Q: What is the starting design, and how does it sit?

A: It is a 64-residue minibinder against a Mycobacterium haemophilum membrane protein, possibly just one domain of it. All structures and outcomes here are model predictions, and experiments might disagree.

Q: Here is the target: MNWTTVAGSLATCVMTIAATPAAPLPSAHAKNGDTHVTGEGLEQTLDCNDSTLMVDGTANIVTAKGTCWAVTLMGSSNTVIADTVINDITVYGWDQTVFFHNGEPFIKDRGRELGMVNRLQRVPG

And the starting binder: MRIIRITAKNEKDFLRYMRFFSSLPPEFRSSSGIYIDIYEDDDGNENFELYVPDFLAELILKKQ

Co-folded model of the target and the binder:
């Protein structure tokens, strides 16, 4: 009598799907995520560290050292002075200023056709 | 003061709201308190949200 214990474990098929993030987004994504400045009349100096700098609010002044992947302004009367911007500068709103020294970003002044005025300029130095 | 969230249908509507705010008399535009959140949702769609004081939200609704 040979009742060898059959390993009668039916393999329970536990399919753990390793979620490879399906990120079919354009390859222009920032490597270090976003850096947020949100407020009213803030004055900050920061290292962009290859992130996207996002400024939201009113009358904020941000000096961005190093390399920004991108700069996005949302609001009014905000000012960014950046060393280097790589991918894009996108501005929503009015009376905002971006000065940058280096890089060849795409400039997206989104309200210009509607008469909202911003100043987005490469500057010496 | 009450803060109202307005979700724009798309970028075009969002920009029209912003243009409207830019055209208000200075006593209304000195209203800090307009904040914007632009994000991509889980489906890959851009969303444009505004957070505004109640009186500005009422002006937008009346204009429509």
């Amino acid at each position: 009598m040979n009742w060898t214990t059959v390993a009668g474990s039916l393999a329970t098929c536990v399919m753990t799907i390793a979620a490879t993030p399906a990120a079919p987004l354009p390859s222009a994504h920032a490597k270090n995520g976003d850096t947020h400045v949100t407020g009213e009349g803030l004055e900050q100096t920061l290292d962009c560290n290859d992130s996207t700098l996002m400024v939201d609010g009113t009358a904020n002044i941000v000096t961005a050292k190093g390399t920004c992947w991108a700069v996005t302004l949302m609001g009014s009367s905000n000012t960014v002075i950046a060393d280097t911007v790589i991918n894009d500068i996108t501005v929503y709103g009015w009376d905002q200023t971006v000065f940058f020294h280096n890089g060849e970003p795409f400039i997206k002044d989104r309200g210009r056709e509607l008469g909202m005025v911003n100043r987005l300029q490469r500057v010496p130095g | 003061m009450r803060i109202i969230r307005i979700t724009a249908k798309n970028e075009k509507d969002f920009l029209r709201y912003m243009r409207f705010f830019s055209s208000l008399p200075p006593e209304f535009r000195s209203s800090s308190g307009i904040y914007i959140d632009i994000y991509e949702d889980d489906d890959g769609n851009e969303n444009f949200e505004l957070y505004v004081p109640d009186f500005l939200a009422e002006l937008i609704l009346k204009k429509q």

Which parts meet?

A: The binder's first helix lies across target Y92, W94, R110, L114 and M116. Its second strand, including Y35, I36 and I38, meets target T38 to E40, D56, G57, M74 and Y92.

Q: Binder I36 touches target M74 and hydrogen-bonds through its backbone to D56, while I38 rests on target M74 and Y92. Does I36L/I38K reduce predicted affinity?

A: Yes, sharply, and no reliable pose emerges. A charged lysine probably suits that nonpolar patch poorly, though neither mutation is tested alone.

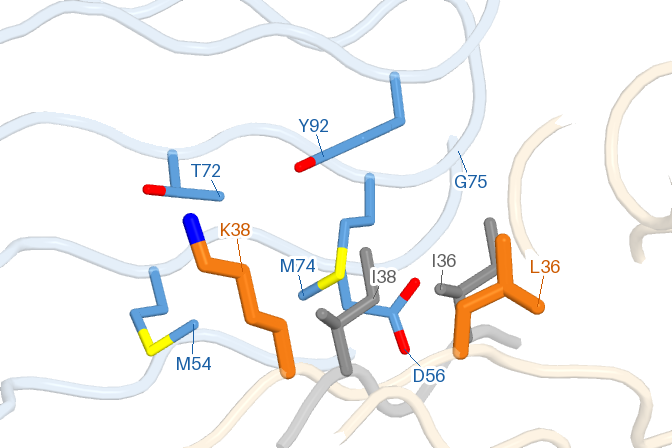
I36L/I38K near target D56, M74 and Y92, with old side chains gray, new ones orange and target residues blue. Here and below, any dashes link polar atoms that lie close in one sampled model; some don't hold up in repeat predictions, and the text doesn't count them.

Q: Binder R16 grazes target L114, and S22 sits against target W94. Is the binder predicted to bind better with R16Y/S22L?

A: No, far worse, with no dependable placement. Both residues gain bulk, and leucine may not fit where the small serine does.

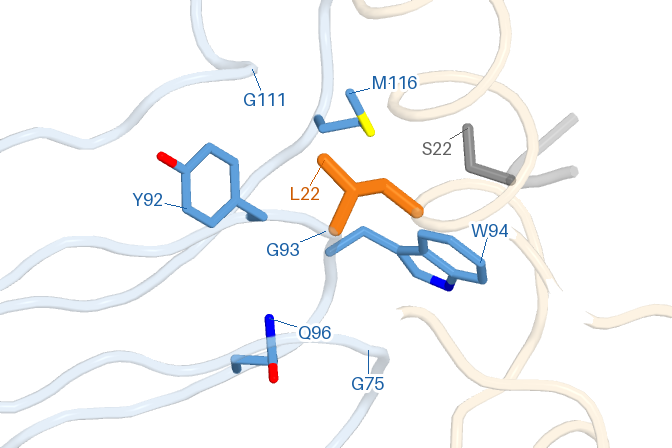
Overlay of S22L near target W94 and M116.

Q: Binder E11 touches target Y92 and forms a salt bridge with R110, which L15 also contacts. Binder R19 touches target L114 and M116 and hydrogen-bonds to L114's backbone. Does E11K/L15I/R19Y weaken modelled binding?

A: Yes, greatly, and the pose becomes uncertain. Lysine would put like charge beside target R110, and tyrosine may miss the backbone hydrogen bond.

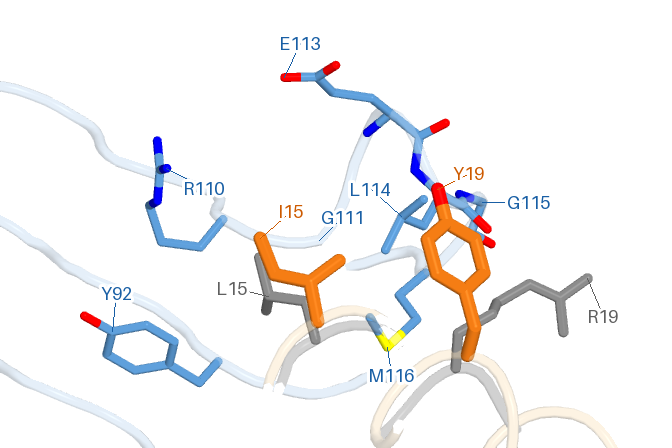
Overlay of R19Y and L15I near target R110, L114 and M116.

Q: Binder E11 pairs with target R110, and I38 covers target M74 and Y92. Does E11P/I38V give better predicted affinity than the running best?

A: No, much poorer, without a trustworthy pose. Proline removes the charge and could disturb the helix, while valine offers less packing surface.

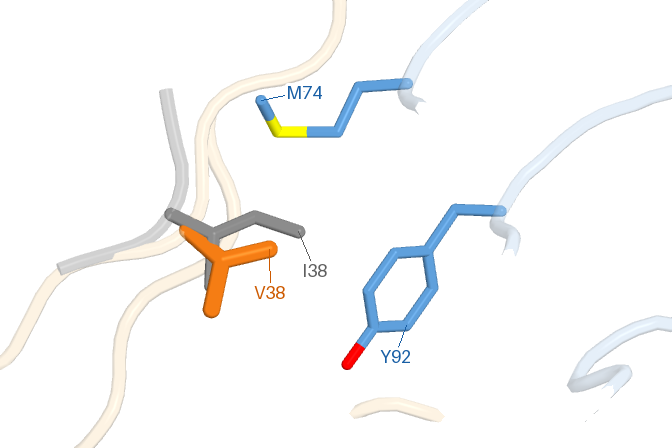
Overlay of I38V beside target M74 and Y92.

Q: Binder Y35 spreads over target T38, G39, E40, D56 and G57. If E11D/Y35Q/I38M, which also changes those same two residues, were the only difference, would predicted binding remain the same?

A: No, it would fall steeply, and the model cannot place the binder confidently. Aspartate may be too short to reach target R110, and glutamine lacks tyrosine's broad ring. The starting design remains the running best.

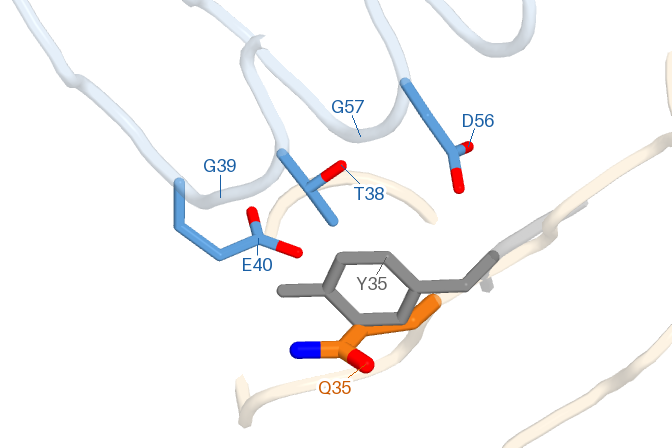
Overlay of Y35Q near target T38, E40 and D56.

Q: Binder F21 lies against target W94, which binder R29 only brushes. True or false: with F21L/R29K, predicted binding falls below the running best.

A: False; it improves. Both L21 and K29 pack against target W94. Leucine and lysine's flexible carbon chain may fit around the ring more easily, though their shares cannot be separated. Both carry forward.

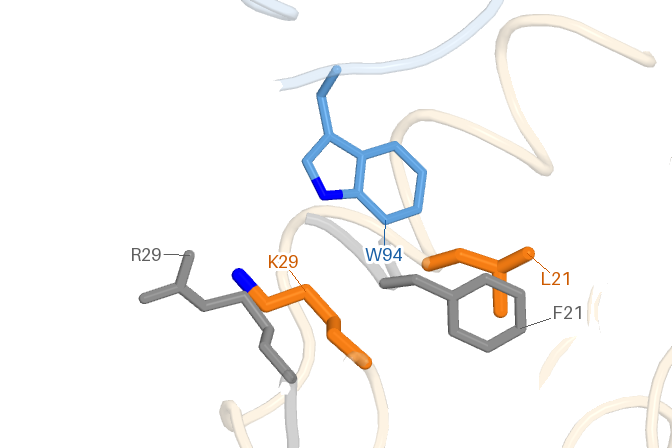
F21L/R29K beside target W94.

Q: Binder M18 touches target W94 and M116, R19 holds target L114 and M116, and I36 meets target D56 and M74. Does M18L/R19K/I36L reduce computed affinity?

A: No, it raises it, and this candidate becomes the running best. In a shifted pose, L18 adds target Y92 to its contacts, as does L15. K19 keeps the hydrogen bond to target L114 but leaves M116, L36 keeps isoleucine's contacts, and binder G33's backbone bonds to target E40. Fuller packing around Y92 may explain the gain. Since I36L is tolerated here, I38K looks the likelier cause of the first candidate's loss.

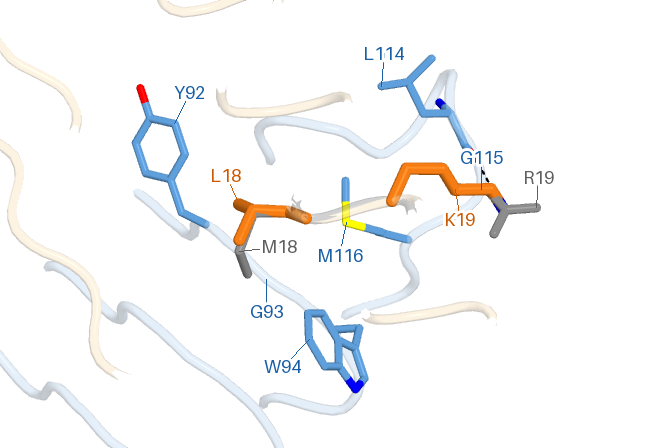
Overlay of M18L and R19K near target Y92, W94, L114 and M116.

Q: Binder R5 touches target L10, and D42 has no lasting contact. E11 now hydrogen-bonds to target Y92 besides pairing with R110. Is predicted binding better with R5K/E11R/D42T?

A: No, much worse, with no credible pose. Arginine facing target R110 plausibly turns attraction into repulsion.

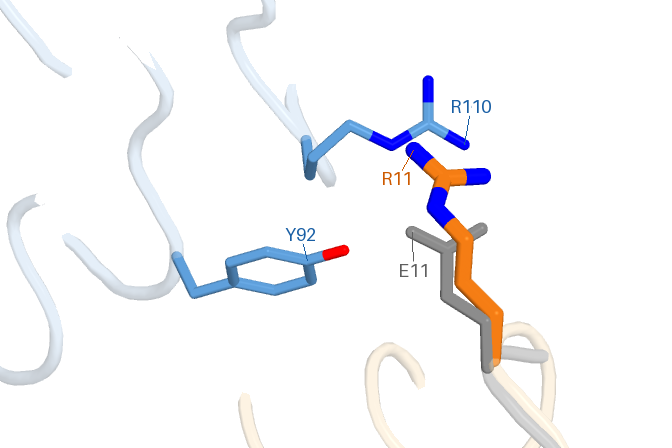
Overlay of E11R beside target Y92 and R110.

Q: Binder F55, A57 and E58, in the third helix, make no steady contact with the target. Does F55E/A57I/E58G weaken predicted binding?

A: Yes, it does. The pose shifts, but the new residues also stay off the target, so contacts do not explain the loss. Glycine may loosen the helix.

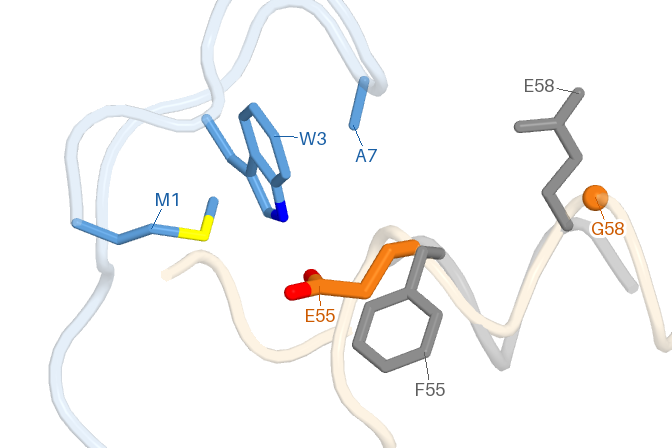
Overlay of F55E and E58G with target M1, W3 and A7.

Q: Binder R5 rests on target L10, while D37 and E58 have no regular partner there. Does R5H/D37E/E58S give better modelled affinity than the running best?

A: No, about equal, and the mutations are not kept. The pose shifts, H5 lets go of target L10, E37 skims target M74, and S58 stays clear. The L10 contact appears dispensable.

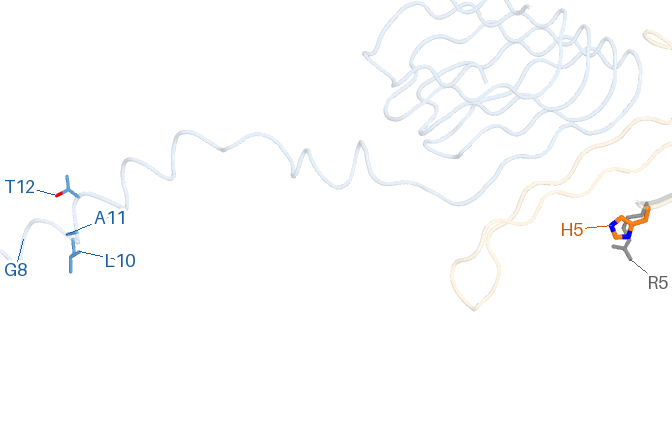
R5H near target L10 and A11.

Q: Binder L36 meets target D56 and M74, while D41 and F55 have no stable contact. With only L36I/D41V/F55W changed, would predicted binding remain the same?

A: No, it would drop heavily. I36 keeps the same partners, and V41 and W55 gain none, but the pose moves and binder G33 loses its hydrogen bond to target E40. That may contribute, though the contacts hardly explain so large a drop.

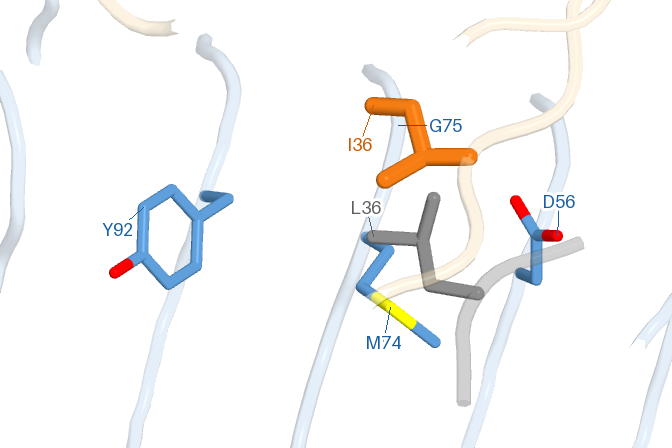
L36I near target D56 and M74.

Q: Binder I34 lightly touches target G57 and T58. Y35 covers its patch around target G39 and G57 and hydrogen-bonds to E40. True or false: with I34L/Y35R, the binder is expected to bind less well than the running best.

A: True. The pose shifts, and L34 adds only a faint touch on target W94. R35 keeps target T38 and forms a salt bridge with D56, but loses G39, E40 and G57. A charge pair seems a poor trade for a flat ring lying over glycines.

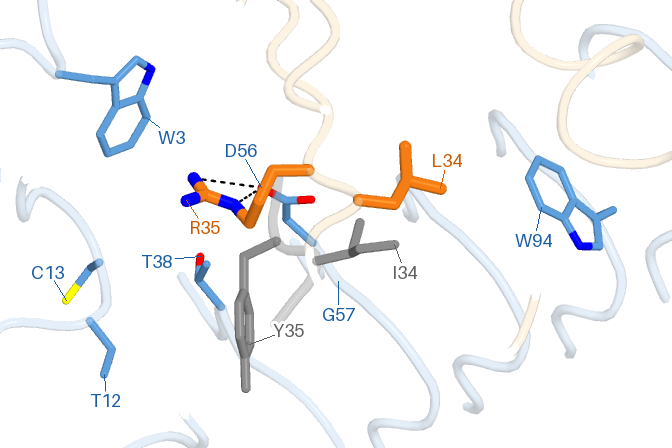
Y35R and I34L near target T38, D56, G57 and W94.

Q: Binder L18 spans target Y92, W94 and M116, L36 meets target D56 and M74, and I38 touches target M74 and Y92. Does L18M/L36I/I38V reduce predicted affinity?

A: Yes, it does. The pose shifts and M18 loses target Y92, while I36 and V38 keep their partners. This undoes two retained mutations and fits the idea that leucine's branched tip helps at position 18, although the smaller valine could also matter.

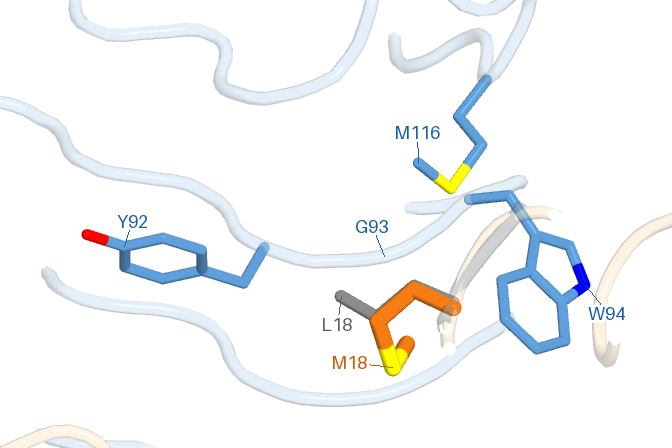
L18M beside target Y92, W94 and M116.

Q: Binder E11 engages target Y92 and R110, K19 bonds to target L114's backbone, and K29 leans on target W94. Is predicted binding better with E11K/K19F/K29V?

A: No, far worse, and no convincing pose is found. Charge reversal beside target R110 is again a suspect, and phenylalanine's side chain cannot donate lysine's hydrogen bond.

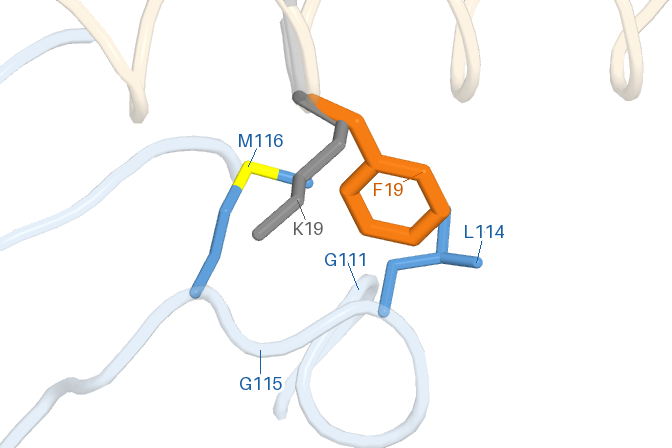
Overlay of K19F near target L114 and M116.

Q: Binder E40 just reaches target H29, while I6 and Y51 make no consistent contact. Does I6N/E40H/Y51F weaken computed binding?

A: Yes, severely, leaving the placement unresolved. Such sparse contacts do not explain it; a polar asparagine replacing I6 might destabilize the binder's own fold.

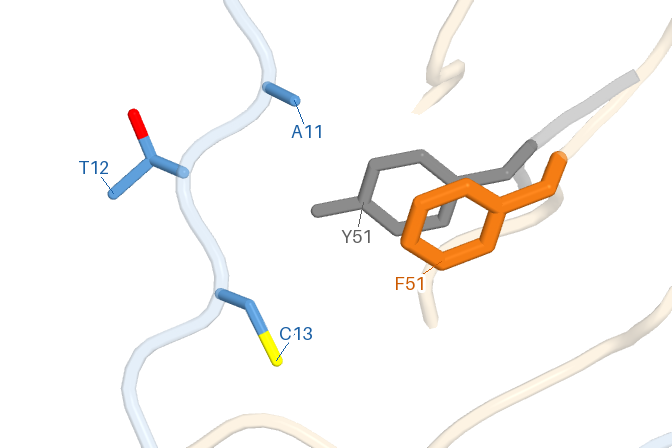
Overlay of Y51F with target A11, T12 and C13.

Q: Binder E11 holds target Y92 and R110, S22 touches target W94 and M116, and I38 sits on target M74 and Y92. Does E11V/S22W/I38M give better predicted affinity than the running best?

A: No, far poorer, in a different pose. V11 touches both partners without the salt bridge or hydrogen bond, and M38 keeps its contacts. W22 packs against target G57, G75, S76 and W94 and hydrogen-bonds to T58 and S76. Its bulk may force the binder out of position, so extra contacts need not help.

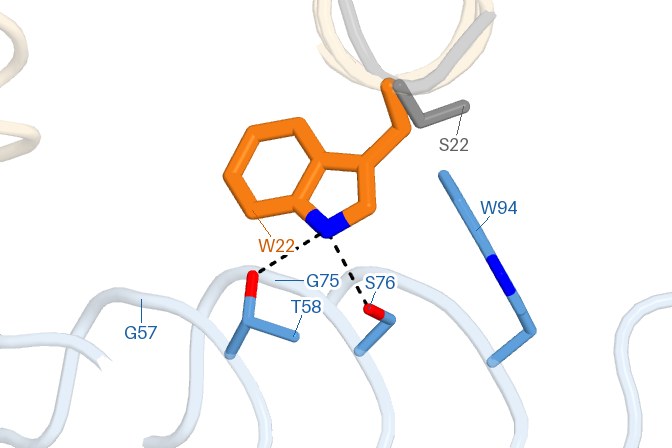
Overlay of S22W near target G57, T58, G75, S76 and W94.

Q: Which design is best overall?

A: The one carrying M18L/R19K/F21L/R29K/I36L, which has a confident modelled interface and is predicted to bind far better than the start.

Its sequence is: MRIIRITAKNEKDFLRYLKFLSSLPPEFKSSSGIYLDIYEDDDGNENFELYVPDFLAELILKKQ

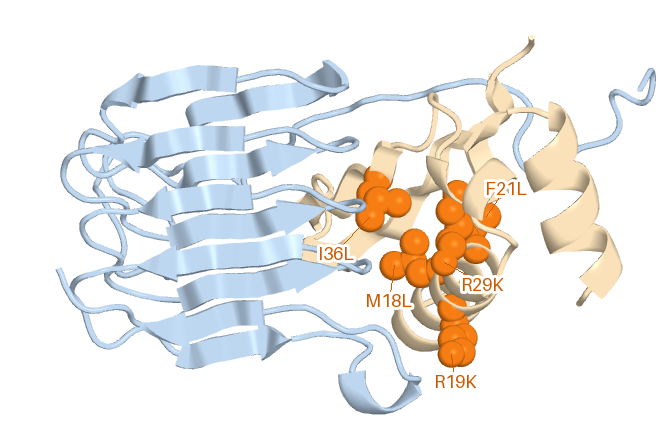
The final complex, with the target pale blue, the binder pale orange and side chains that differ from the start as orange spheres.

Q: What does this target want from a binder?

A: The predictions favor nonpolar packing around target Y92, W94, M116 and M74, supplied by binder F14, L15, L18, L21, L36, I38 and F48, with K29 against W94. They also favor a small residue at binder position 22, tyrosine at 35, and glutamate at 11 facing target R110. Hydrogen bonds complete the site, from binder K19 to target L114's backbone and from the backbones of binder G33 and L36 to target E40 and D56.

The predictions argue against replacing binder E11, Y35 or I38, enlarging position 22, or putting an aromatic ring at 19. Every such candidate fares worse, although each carries several mutations, so individual blame remains an inference. Even residues away from the interface deserve care, since they may support the fold that presents it.